A phenylalanine on a helix of the target, a DUF2383 domain-containing protein, sits among aromatic and aliphatic side chains of the starting nanobody. Around it lie more hydrophobic residues, a second helix and two stretches of loop.

Target sequence: MEANKSYKSFNENKSIEELKYNMLQYTIRIEEELIEYKFYQNLIEASTFKGNSMNLFENLEMFKKDIKTTEKEAFALLDEIKLHSNSISNKIECDDLSCDNFFINKHNELEEKTYNFFRKCKAFKIQMFQYLESVLKI

Starting nanobody: QVQLVESGGGLVQAGGSLRLSCAASGSISSIIFTGWYRQAPGKERELVAAINRSGDSTYYADSVKGRFTISRDNAKNTVYLQMNSLKPEDTAVYYCAALSPLAVKLYWGQGTQVTVSS

Modelled complex:
Amino acid sequence: MEANKSYKSFNENKSIEELKYNMLQYTIRIEEELIEYKFYQNLIEASTFKGNSMNLFENLEMFKKDIKTTEKEAFALLDEIKLHSNSISNKIECDDLSCDNFFINKHNELEEKTYNFFRKCKAFKIQMFQYLESVLKI
Amino acid sequence: QVQLVESGGGLVQAGGSLRLSCAASGSISSIIFTGWYRQAPGKERELVAAINRSGDSTYYADSVKGRFTISRDNAKNTVYLQMNSLKPEDTAVYYCAALSPLAVKLYWGQGTQVTVSS
């Protein structure tokens, strides 16, 4: 928790409906990343690059592997979000306040995972786009 | 911001032809690569054809080679997909996509429907 001080949560005052809405928004954004990553995979495979660039094959293979890893992380995160959203929707009656706090803590943990996922996606895209610009025939 | 607007979709009989257009506007100077994707119901979006900014490098999916031609008119900031000898399996929503490395962004159009009847 302390290692992620850049992330801040405000969920303690939110209604169940607000929490469900947030999870829906995260799902949409993650699904949009998957569509983009499929495009990046197809672009790399289309072989539209300068043929004599140093280490071209090795660098493209590295990016292909990173794309696949990111897709696996996205699907795992979508599964966690679906499970949590179902818990919100199908909440079995819980008579004590600690159950609600545990639920909010789980929600906060999932939001942090989601923010860290988006940060990794942006860092990856910056690295990949800089490389592709250097090796694409213009 | 870059805006991509597809046009030219429609209903056509098998063996017919259509020409799709992707008009780009806005901050387009950083676009280095433009492609056409298609998505049939229940299928993944697939790259159909692509062209670089100068127009001297093109890509075609095997399923469309010899039938589709991608081209560009830089004076109009428009990329075209000429689709000949259309088949029912070409039925899909066709999307234009453009890569801007400077903006660290992939832009998409809203899509245009192509329906090929037997």
């Amino acid at each position: 928790m302390e290692a992620n001080k850049s992330y801040k949560s405000f969920n303690e005052n939110k209604s169940i409906e607000e929490l469900k809405y947030n999870m829906l928004q995260y799902t949409i954004r993650i699904e949009e990343e998957l569509i983009e990553y499929k495009f990046y995979q197809n672009l790399i495979e289309a072989s539209t690059f300068k043929g004599n660039s140093m280490n071209l094959f090795e660098n493209l293979e590295m990016f292909k592997k990173d794309i696949k890893t990111t897709e696996k992380e996205a699907f795992a995160l979508l599964d966690e979000i679906k499970l949590h959203s179902n818990s919100i929707s199908n909440k079995i009656e819980c008579d004590d306040l600690s159950c609600d706090n545990f639920f909010i803590n789980k929600h906060n943990e999932l939001e942090e995972k989601t923010y860290n996922f988006f940060r990794k996606c942006k860092a990856f895209k910056i690295q990949m786009f800089q490389y592709l610009e250097s090796v694409l025939k213009i | 911001q870059v805006q991509l607007v597809e046009s030219g979709g429609g209903l056509v009989q098998a063996g017919g032809s259509l020409r799709l257009s992707c008009a780009a506007s806005g901050s387009i100077s950083s676009i280095i690569f433009t492609g056409w994707y298609r998505q049939a119901p229940g299928k993944e979006r697939e790259l159909v054809a692509a062209i670089n900014r100068s127009g001297d490098s093109t890509y075609y999916a095997d399923s469309v080679k010899g039938r589709f031609t991608i081209s560009r008119d830089n004076a109009k900031n428009t990329v075209y997909l000429q689709m000949n000898s259309l088949k029912p399996e070409d039925t899909a929503v066709y999307y234009c996509a453009a890569l801007s490395p400077l903006a660290v962004k992939l832009y998409w159009g809203q899509g245009t429907q192509v329906t090929v009847s037997s």

That target residue is Phe39. Numbering runs sequentially along each chain, without an antibody scheme. Each trial makes mutations in the template, meaning the best nanobody so far. Every structure here, and every gain, loss or lack of change, is computed rather than measured.

Problem: The nanobody's Tyr59, in CDR2, rests on target Ala46, while its Ile28 (CDR1) and Leu102 (CDR3) make no lasting contact. What follows from Ile28 to Thr, Tyr59 to Trp and Leu102 to Lys?

Solution: The set is expected to enhance affinity and becomes the template. Trp59 stays on target Ala46, and Lys102 grazes target Glu133. A broader ring or a positive charge near that acid may help.

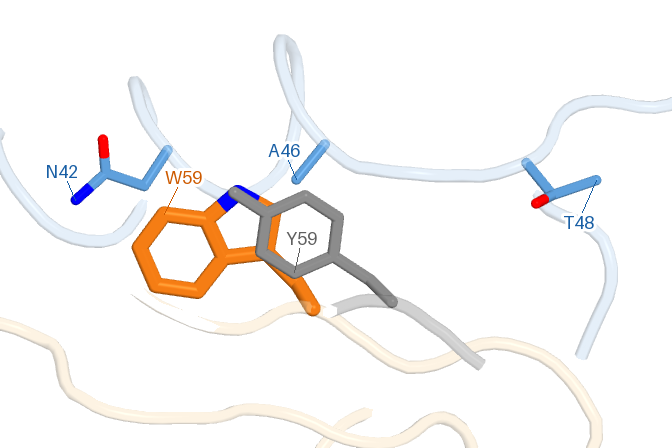
Tyr59 to Trp is shown with the old side chain gray, the new one orange, and target Asn42, Ala46 and Thr48 blue. Throughout, dashed lines are the polar contacts of just the one model drawn; the text goes by what most predictions agree on, which may be fewer bonds.

Problem: In CDR2, Ser57 hydrogen-bonds to target Thr48 and Trp59 covers target Ala46. How do Ser57 to Asn and Trp59 to Phe fare?

Solution: Predicted affinity is enhanced, so both are kept. Asn57 lies against target Ser47 and Thr48, hydrogen-bonding to both and to the backbone of Thr48 and Lys137. Phe59 touches target Asn42, Leu43, Ala46 and Ser47. An amide, with separate donor and acceptor groups, plausibly links the two target loops better than a short hydroxyl.

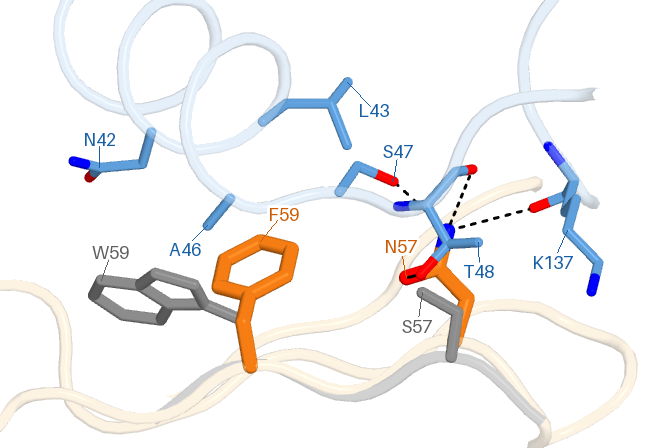
Ser57 to Asn and Trp59 to Phe appear with target Ala46, Ser47, Thr48 and Lys137.

Problem: Besides those Asn57 bonds, the nanobody's Asn52 bonds to the target's Lys137 backbone and touches Ile138, while its Lys105 brushes target Phe129. What about Asn52 to Glu, Asn57 to Gln and Lys105 to Phe?

Solution: These mutations are expected to reduce affinity sharply, and the template stands. No reliable binding arrangement emerges. Longer side chains at 52 and 57 may overshoot their hydrogen-bond partners.

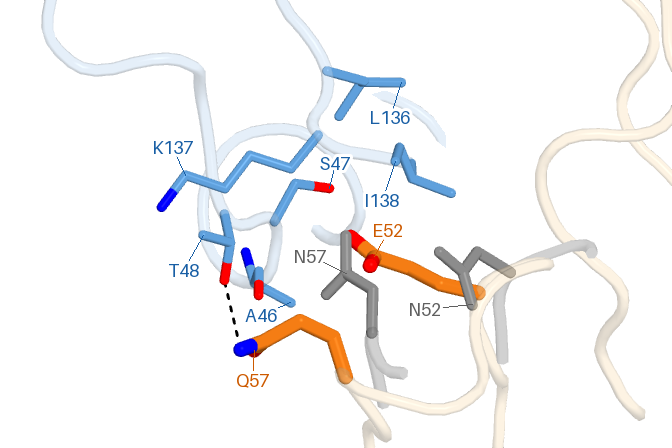
Asn57 to Gln and Asn52 to Glu are drawn beside target Ser47, Thr48, Lys137 and Ile138.

Problem: Pro101 in CDR3 leans on target Phe129 and Glu133, and the nanobody's Asn57 bridges the target loops. What happens with Asn57 to Phe and Pro101 to Gly?

Solution: A large reduction in affinity is expected, and neither is kept. The nanobody cannot be placed with confidence. Phenylalanine lacks the amide's hydrogen bonds and glycine loosens a loop, so either could be responsible.

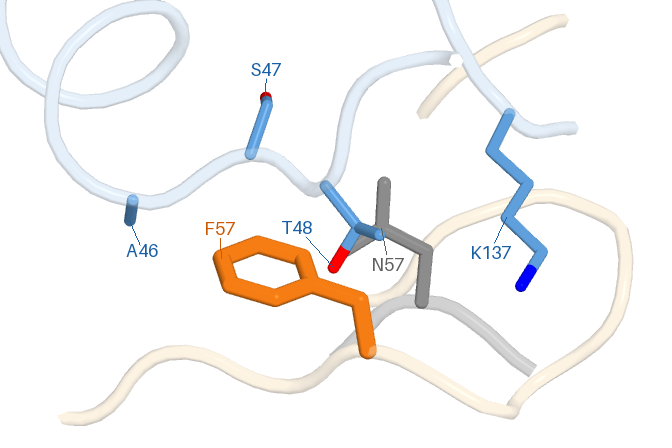
Asn57 to Phe is shown near target Ala46, Ser47, Thr48 and Lys137.

Problem: Within CDR3, Leu99 touches target Phe39, Tyr40 and Phe129, Lys105 skims target Phe129, and Leu106 meets target Glu36 and Phe39. What do Leu99 to Phe, Lys105 to Gln and Leu106 to Ile do?

Solution: Together they are expected to enhance affinity, giving a new template. Phe99 reaches target Phe39, Leu43, Phe129, Leu132 and Leu136, and Ile106 adds target Tyr40 and Phe129. Fuller hydrophobic packing across both helices probably outweighs some contacts lost by CDR2.

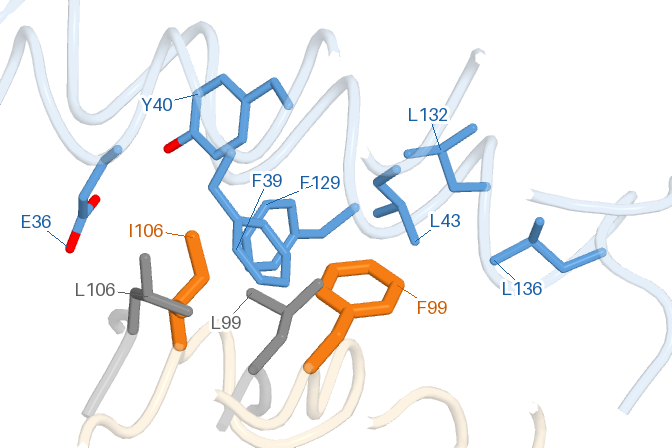
Leu99 to Phe and Leu106 to Ile appear among target Phe39, Tyr40, Leu43, Phe129 and Leu132.

Problem: Ser54 in CDR2 hydrogen-bonds to the backbone of target Ile138, and the nanobody's Pro101 sits on target Phe129 and Glu133. What comes of Ser54 to Met with Pro101 to Arg?

Solution: Modelled affinity is greatly reduced, so the template stays. The complex is too uncertain to read, but removing a hydroxyl and a rigid ring may cost both a hydrogen bond and the loop's shape.

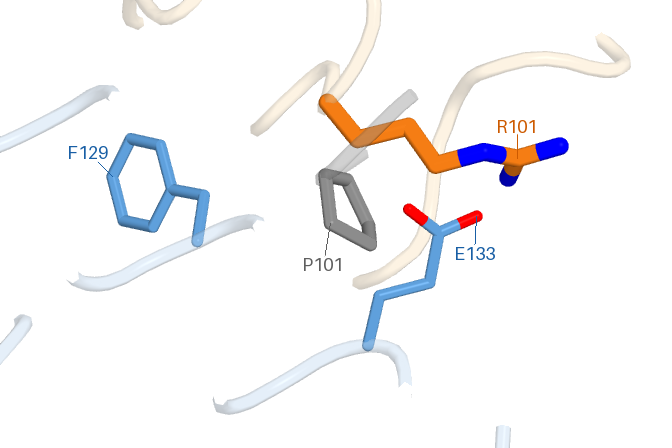
Pro101 to Arg is drawn with target Phe129 and Glu133.

Problem: Ile32 in CDR1 touches target Ile138, Phe59 rests on target Ala46, and Lys102 now forms a salt bridge with target Glu133. How about Ile32 to Val, Phe59 to Tyr and Lys102 to Asn?

Solution: Affinity is expected to remain about the same, and the template is unchanged. Val32 and Tyr59 keep their predecessors' partners. The salt bridge goes, as does the Asn57 bond to target Thr48, suggesting that neither is essential here.

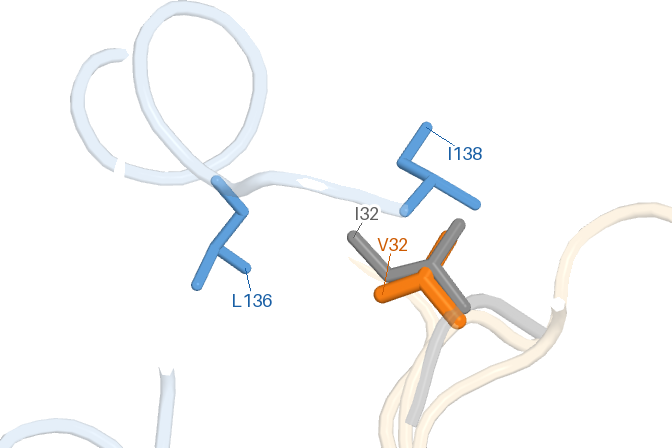
Ile32 to Val is shown beside target Leu136 and Ile138.

Problem: Phe33 in CDR1 contacts target Phe39, Leu43 and Ala46, while the nanobody's Phe99 spans both helices. What is the effect of Phe33 to Ile and Phe99 to Leu?

Solution: The pair is expected to reduce affinity steeply and is dropped, with no dependable model of the complex. Leucine served at 99 in earlier templates, which points to the loss of the ring at 33, or of both rings at once.

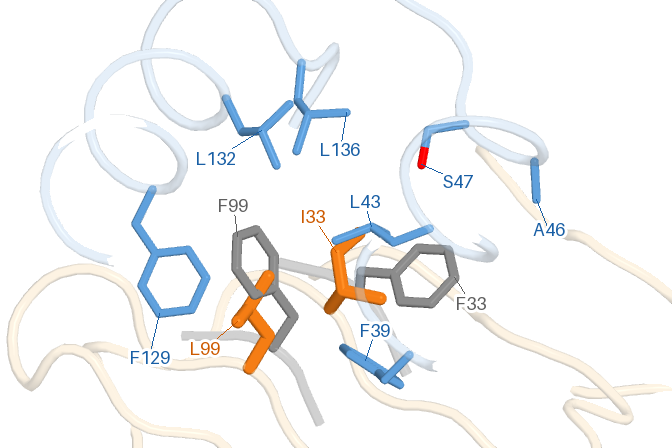
Phe99 to Leu and Phe33 to Ile appear with target Phe39, Leu43, Ala46 and Phe129.

Problem: The nanobody's Ser54 holds the target's Ile138 backbone, its Phe99 lies across the hydrophobic patch, and its Lys102 pairs with target Glu133. Where do Ser54 to Arg, Phe99 to Met and Lys102 to Pro lead?

Solution: They lead to much lower predicted affinity and are discarded. The binding geometry is unresolved. A lost hydrogen bond, a missing ring or a proline-constrained CDR3 could each contribute.

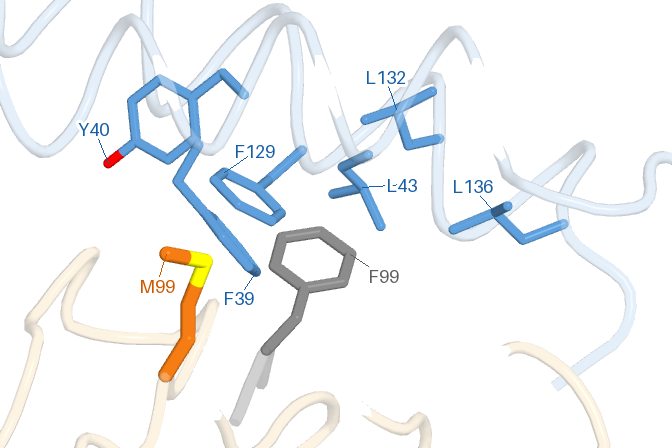
Phe99 to Met is drawn among target Phe39, Leu43, Phe129, Leu132 and Leu136.

Problem: The nanobody's Phe33 and Phe59 both touch target Ala46, and the former also meets target Phe39 and Leu43. What results from Phe33 to Trp and Phe59 to Trp?

Solution: Enhanced affinity is expected, and both enter the template. Trp33 keeps target Phe39 and Leu43 and hydrogen-bonds to Ser47, while Trp59 remains on target Ala46. The new bond or the wider rings may offset the loss of the Lys102 salt bridge and of framework Trp108's contact with target Ile35.

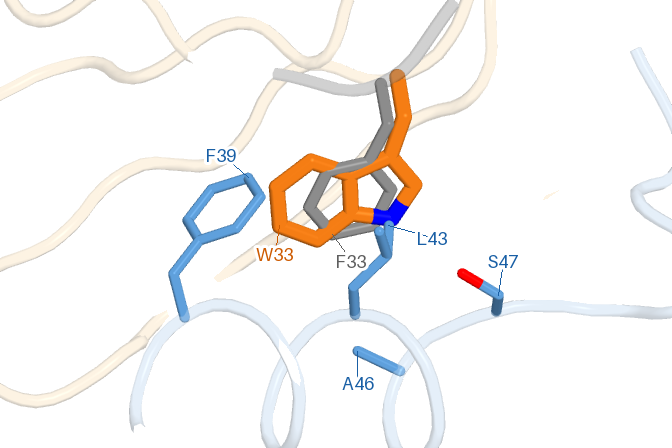
Phe33 to Trp is shown with target Phe39, Leu43, Ala46 and Ser47.

Problem: In CDR3, Phe99 and Pro101 share target Phe129, with Phe99 extending to the target's Phe39 and nearby leucines. What if the mutations are Phe99 to Gly and Pro101 to Gly?

Solution: Affinity is expected to be heavily reduced, and the template holds. No trustworthy placement is found. Two glycines probably leave the hydrophobic patch uncovered and make the loop floppy.

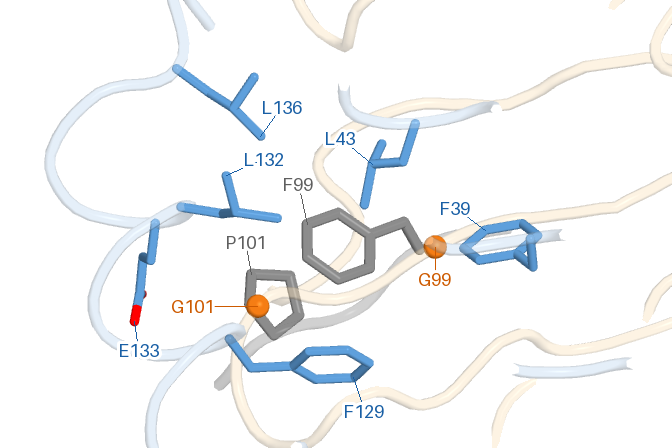
Phe99 to Gly and Pro101 to Gly are laid onto the template's pose by target Phe39, Leu43, Phe129 and Glu133.

Problem: The nanobody's Asn52 bonds to the backbone of target Lys137 and touches Ile138, while its Gln105 just reaches target Phe129. How do Asn52 to Met and Gln105 to Val perform?

Solution: They are expected to reduce affinity markedly and are not kept. Met52 settles against target Leu136 without the backbone bond, and Asn57 loses its bond to target Thr48. Val105 remains peripheral, so disrupted CDR2 hydrogen bonding seems the likelier cause.

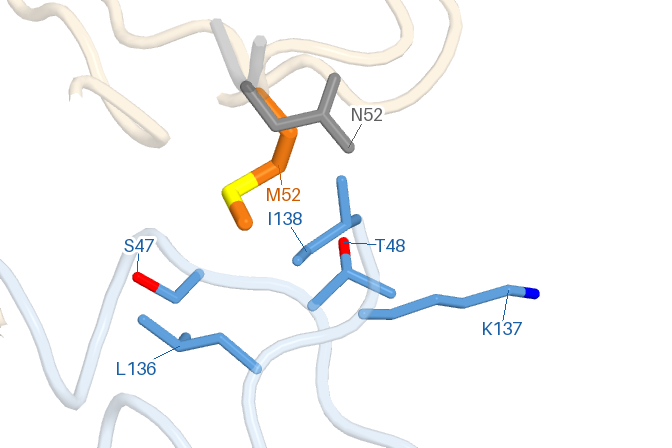
Asn52 to Met appears beside target Thr48, Leu136, Lys137 and Ile138.

Problem: In CDR3, Lys102 now only grazes target Glu133, as Gln105 does target Phe129. What follows from Lys102 to His and Gln105 to Leu?

Solution: Computed affinity falls a long way, leaving the template in place. His102 gains a hydrogen bond to target Glu133, but Trp33 loses its bond to target Ser47, Asn52 its bond to target Lys137, and Phe99 its contact with target Leu132. Mutations at the rim may shift the whole interface.

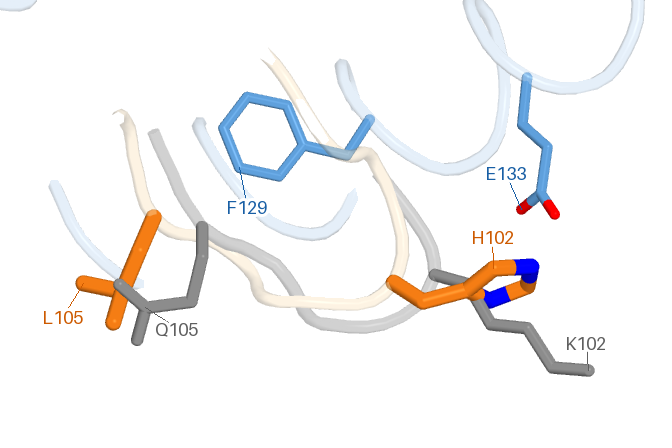
Lys102 to His and Gln105 to Leu are drawn with target Phe129 and Glu133.

Problem: The nanobody's Trp33 touches target Phe39 and Leu43 and bonds to Ser47, and Ala97 in CDR3 also meets target Phe39. What do Trp33 to Phe and Ala97 to Val bring?

Solution: This pair is expected to enhance affinity and is carried forward. Phe33 trades the hydrogen bond for contact with target Ala46, and Val97 stays on target Phe39, perhaps filling the space more snugly. The earlier gain may therefore have owed more to Trp59, though no trial isolates it.

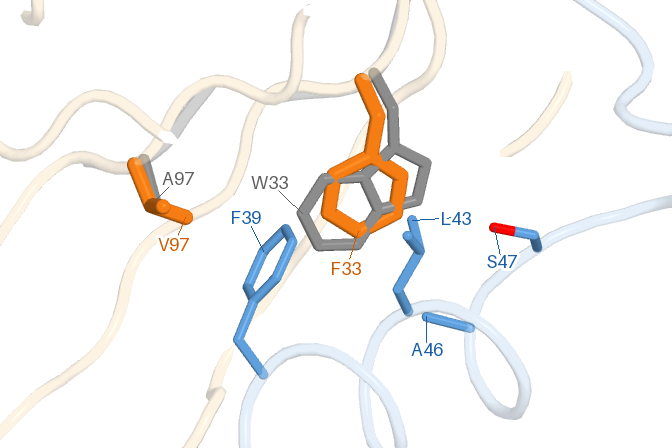
Trp33 to Phe and Ala97 to Val are shown near target Phe39, Leu43, Ala46 and Ser47.

Problem: Along CDR3, Val97 touches target Phe39, Pro101 meets target Phe129 and Glu133, and Ile106 contacts target Glu36, Phe39, Tyr40 and Phe129. What about Val97 to Tyr, Pro101 to Ile and Ile106 to Asn?

Solution: A severe reduction in affinity is predicted, so none is adopted. With the complex poorly defined, crowding at 97, a looser loop and a polar group amid aromatic rings are all candidate causes.

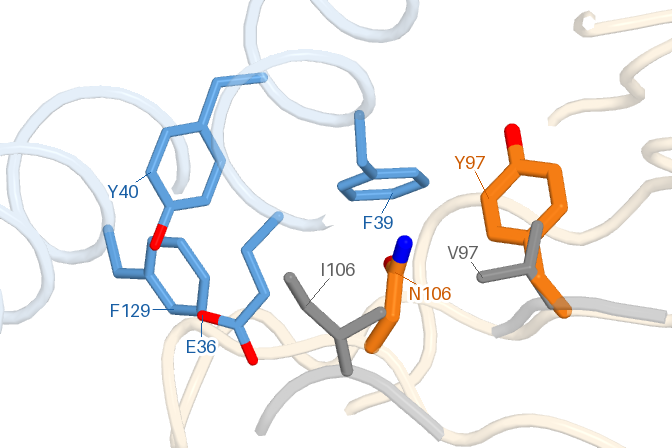
Ile106 to Asn and Val97 to Tyr are overlaid on the template's pose with target Glu36, Phe39, Tyr40 and Phe129.

Problem: The nanobody's Trp59 covers target Ala46, and its Phe99 sits among the target's phenylalanines and leucines. How do Trp59 to Tyr and Phe99 to Asp turn out?

Solution: They are expected to reduce affinity greatly and are set aside, yielding no convincing complex. Tyrosine was tolerated at 59 before, so the likely culprit is aspartate's charge in a hydrophobic patch.

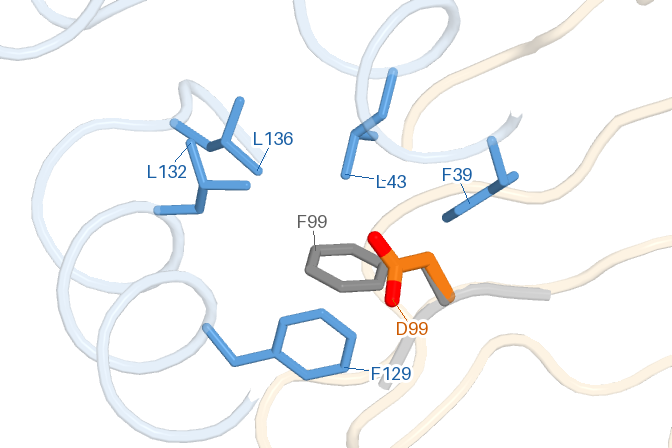
Phe99 to Asp is laid onto the template's pose among target Phe39, Leu43, Phe129, Leu132 and Leu136.

The best design is the template that gained Val97 and regained Phe33. Its interface is confidently modelled, and its predicted affinity is far above that of the start. It carries Ile28 to Thr, Ser57 to Asn, Tyr59 to Trp, Ala97 to Val, Leu99 to Phe, Leu102 to Lys, Lys105 to Gln and Leu106 to Ile.

Final nanobody: QVQLVESGGGLVQAGGSLRLSCAASGSTSSIIFTGWYRQAPGKERELVAAINRSGDNTWYADSVKGRFTISRDNAKNTVYLQMNSLKPEDTAVYYCVAFSPKAVQIYWGQGTQVTVSS

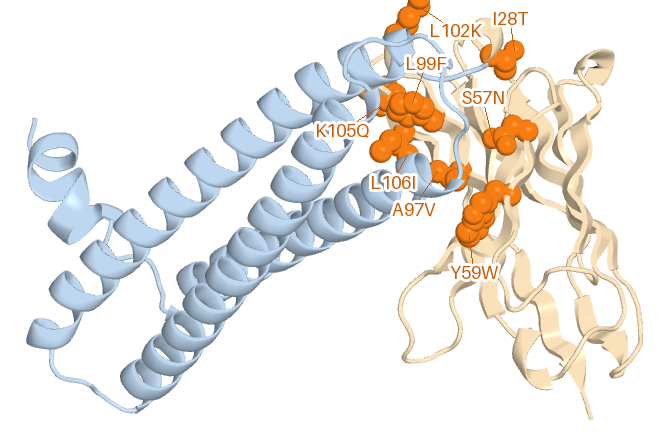
The final complex shows the target in pale blue and the nanobody in pale orange, with side chains that differ from the start as orange spheres.

For this target, the predictions favor a hydrophobic core over its Phe39, Leu43 and Phe129. The nanobody supplies it with phenylalanine at 99, an aromatic ring at 33, branched side chains at 97, 104 and 106, and proline at 101. The target's loops appear to suit short polar partners, namely the nanobody's Asn52, Ser54 and Asn57, with an aromatic residue at 59 covering target Ala46.

Since the mutations came in groups, individual roles remain inferences. The predictions disfavor designs that strip or charge the core, replace Pro101, or put long side chains at the polar CDR2 positions. Even a new hydrogen bond at the rim appears to be a poor trade when central contacts are lost with it.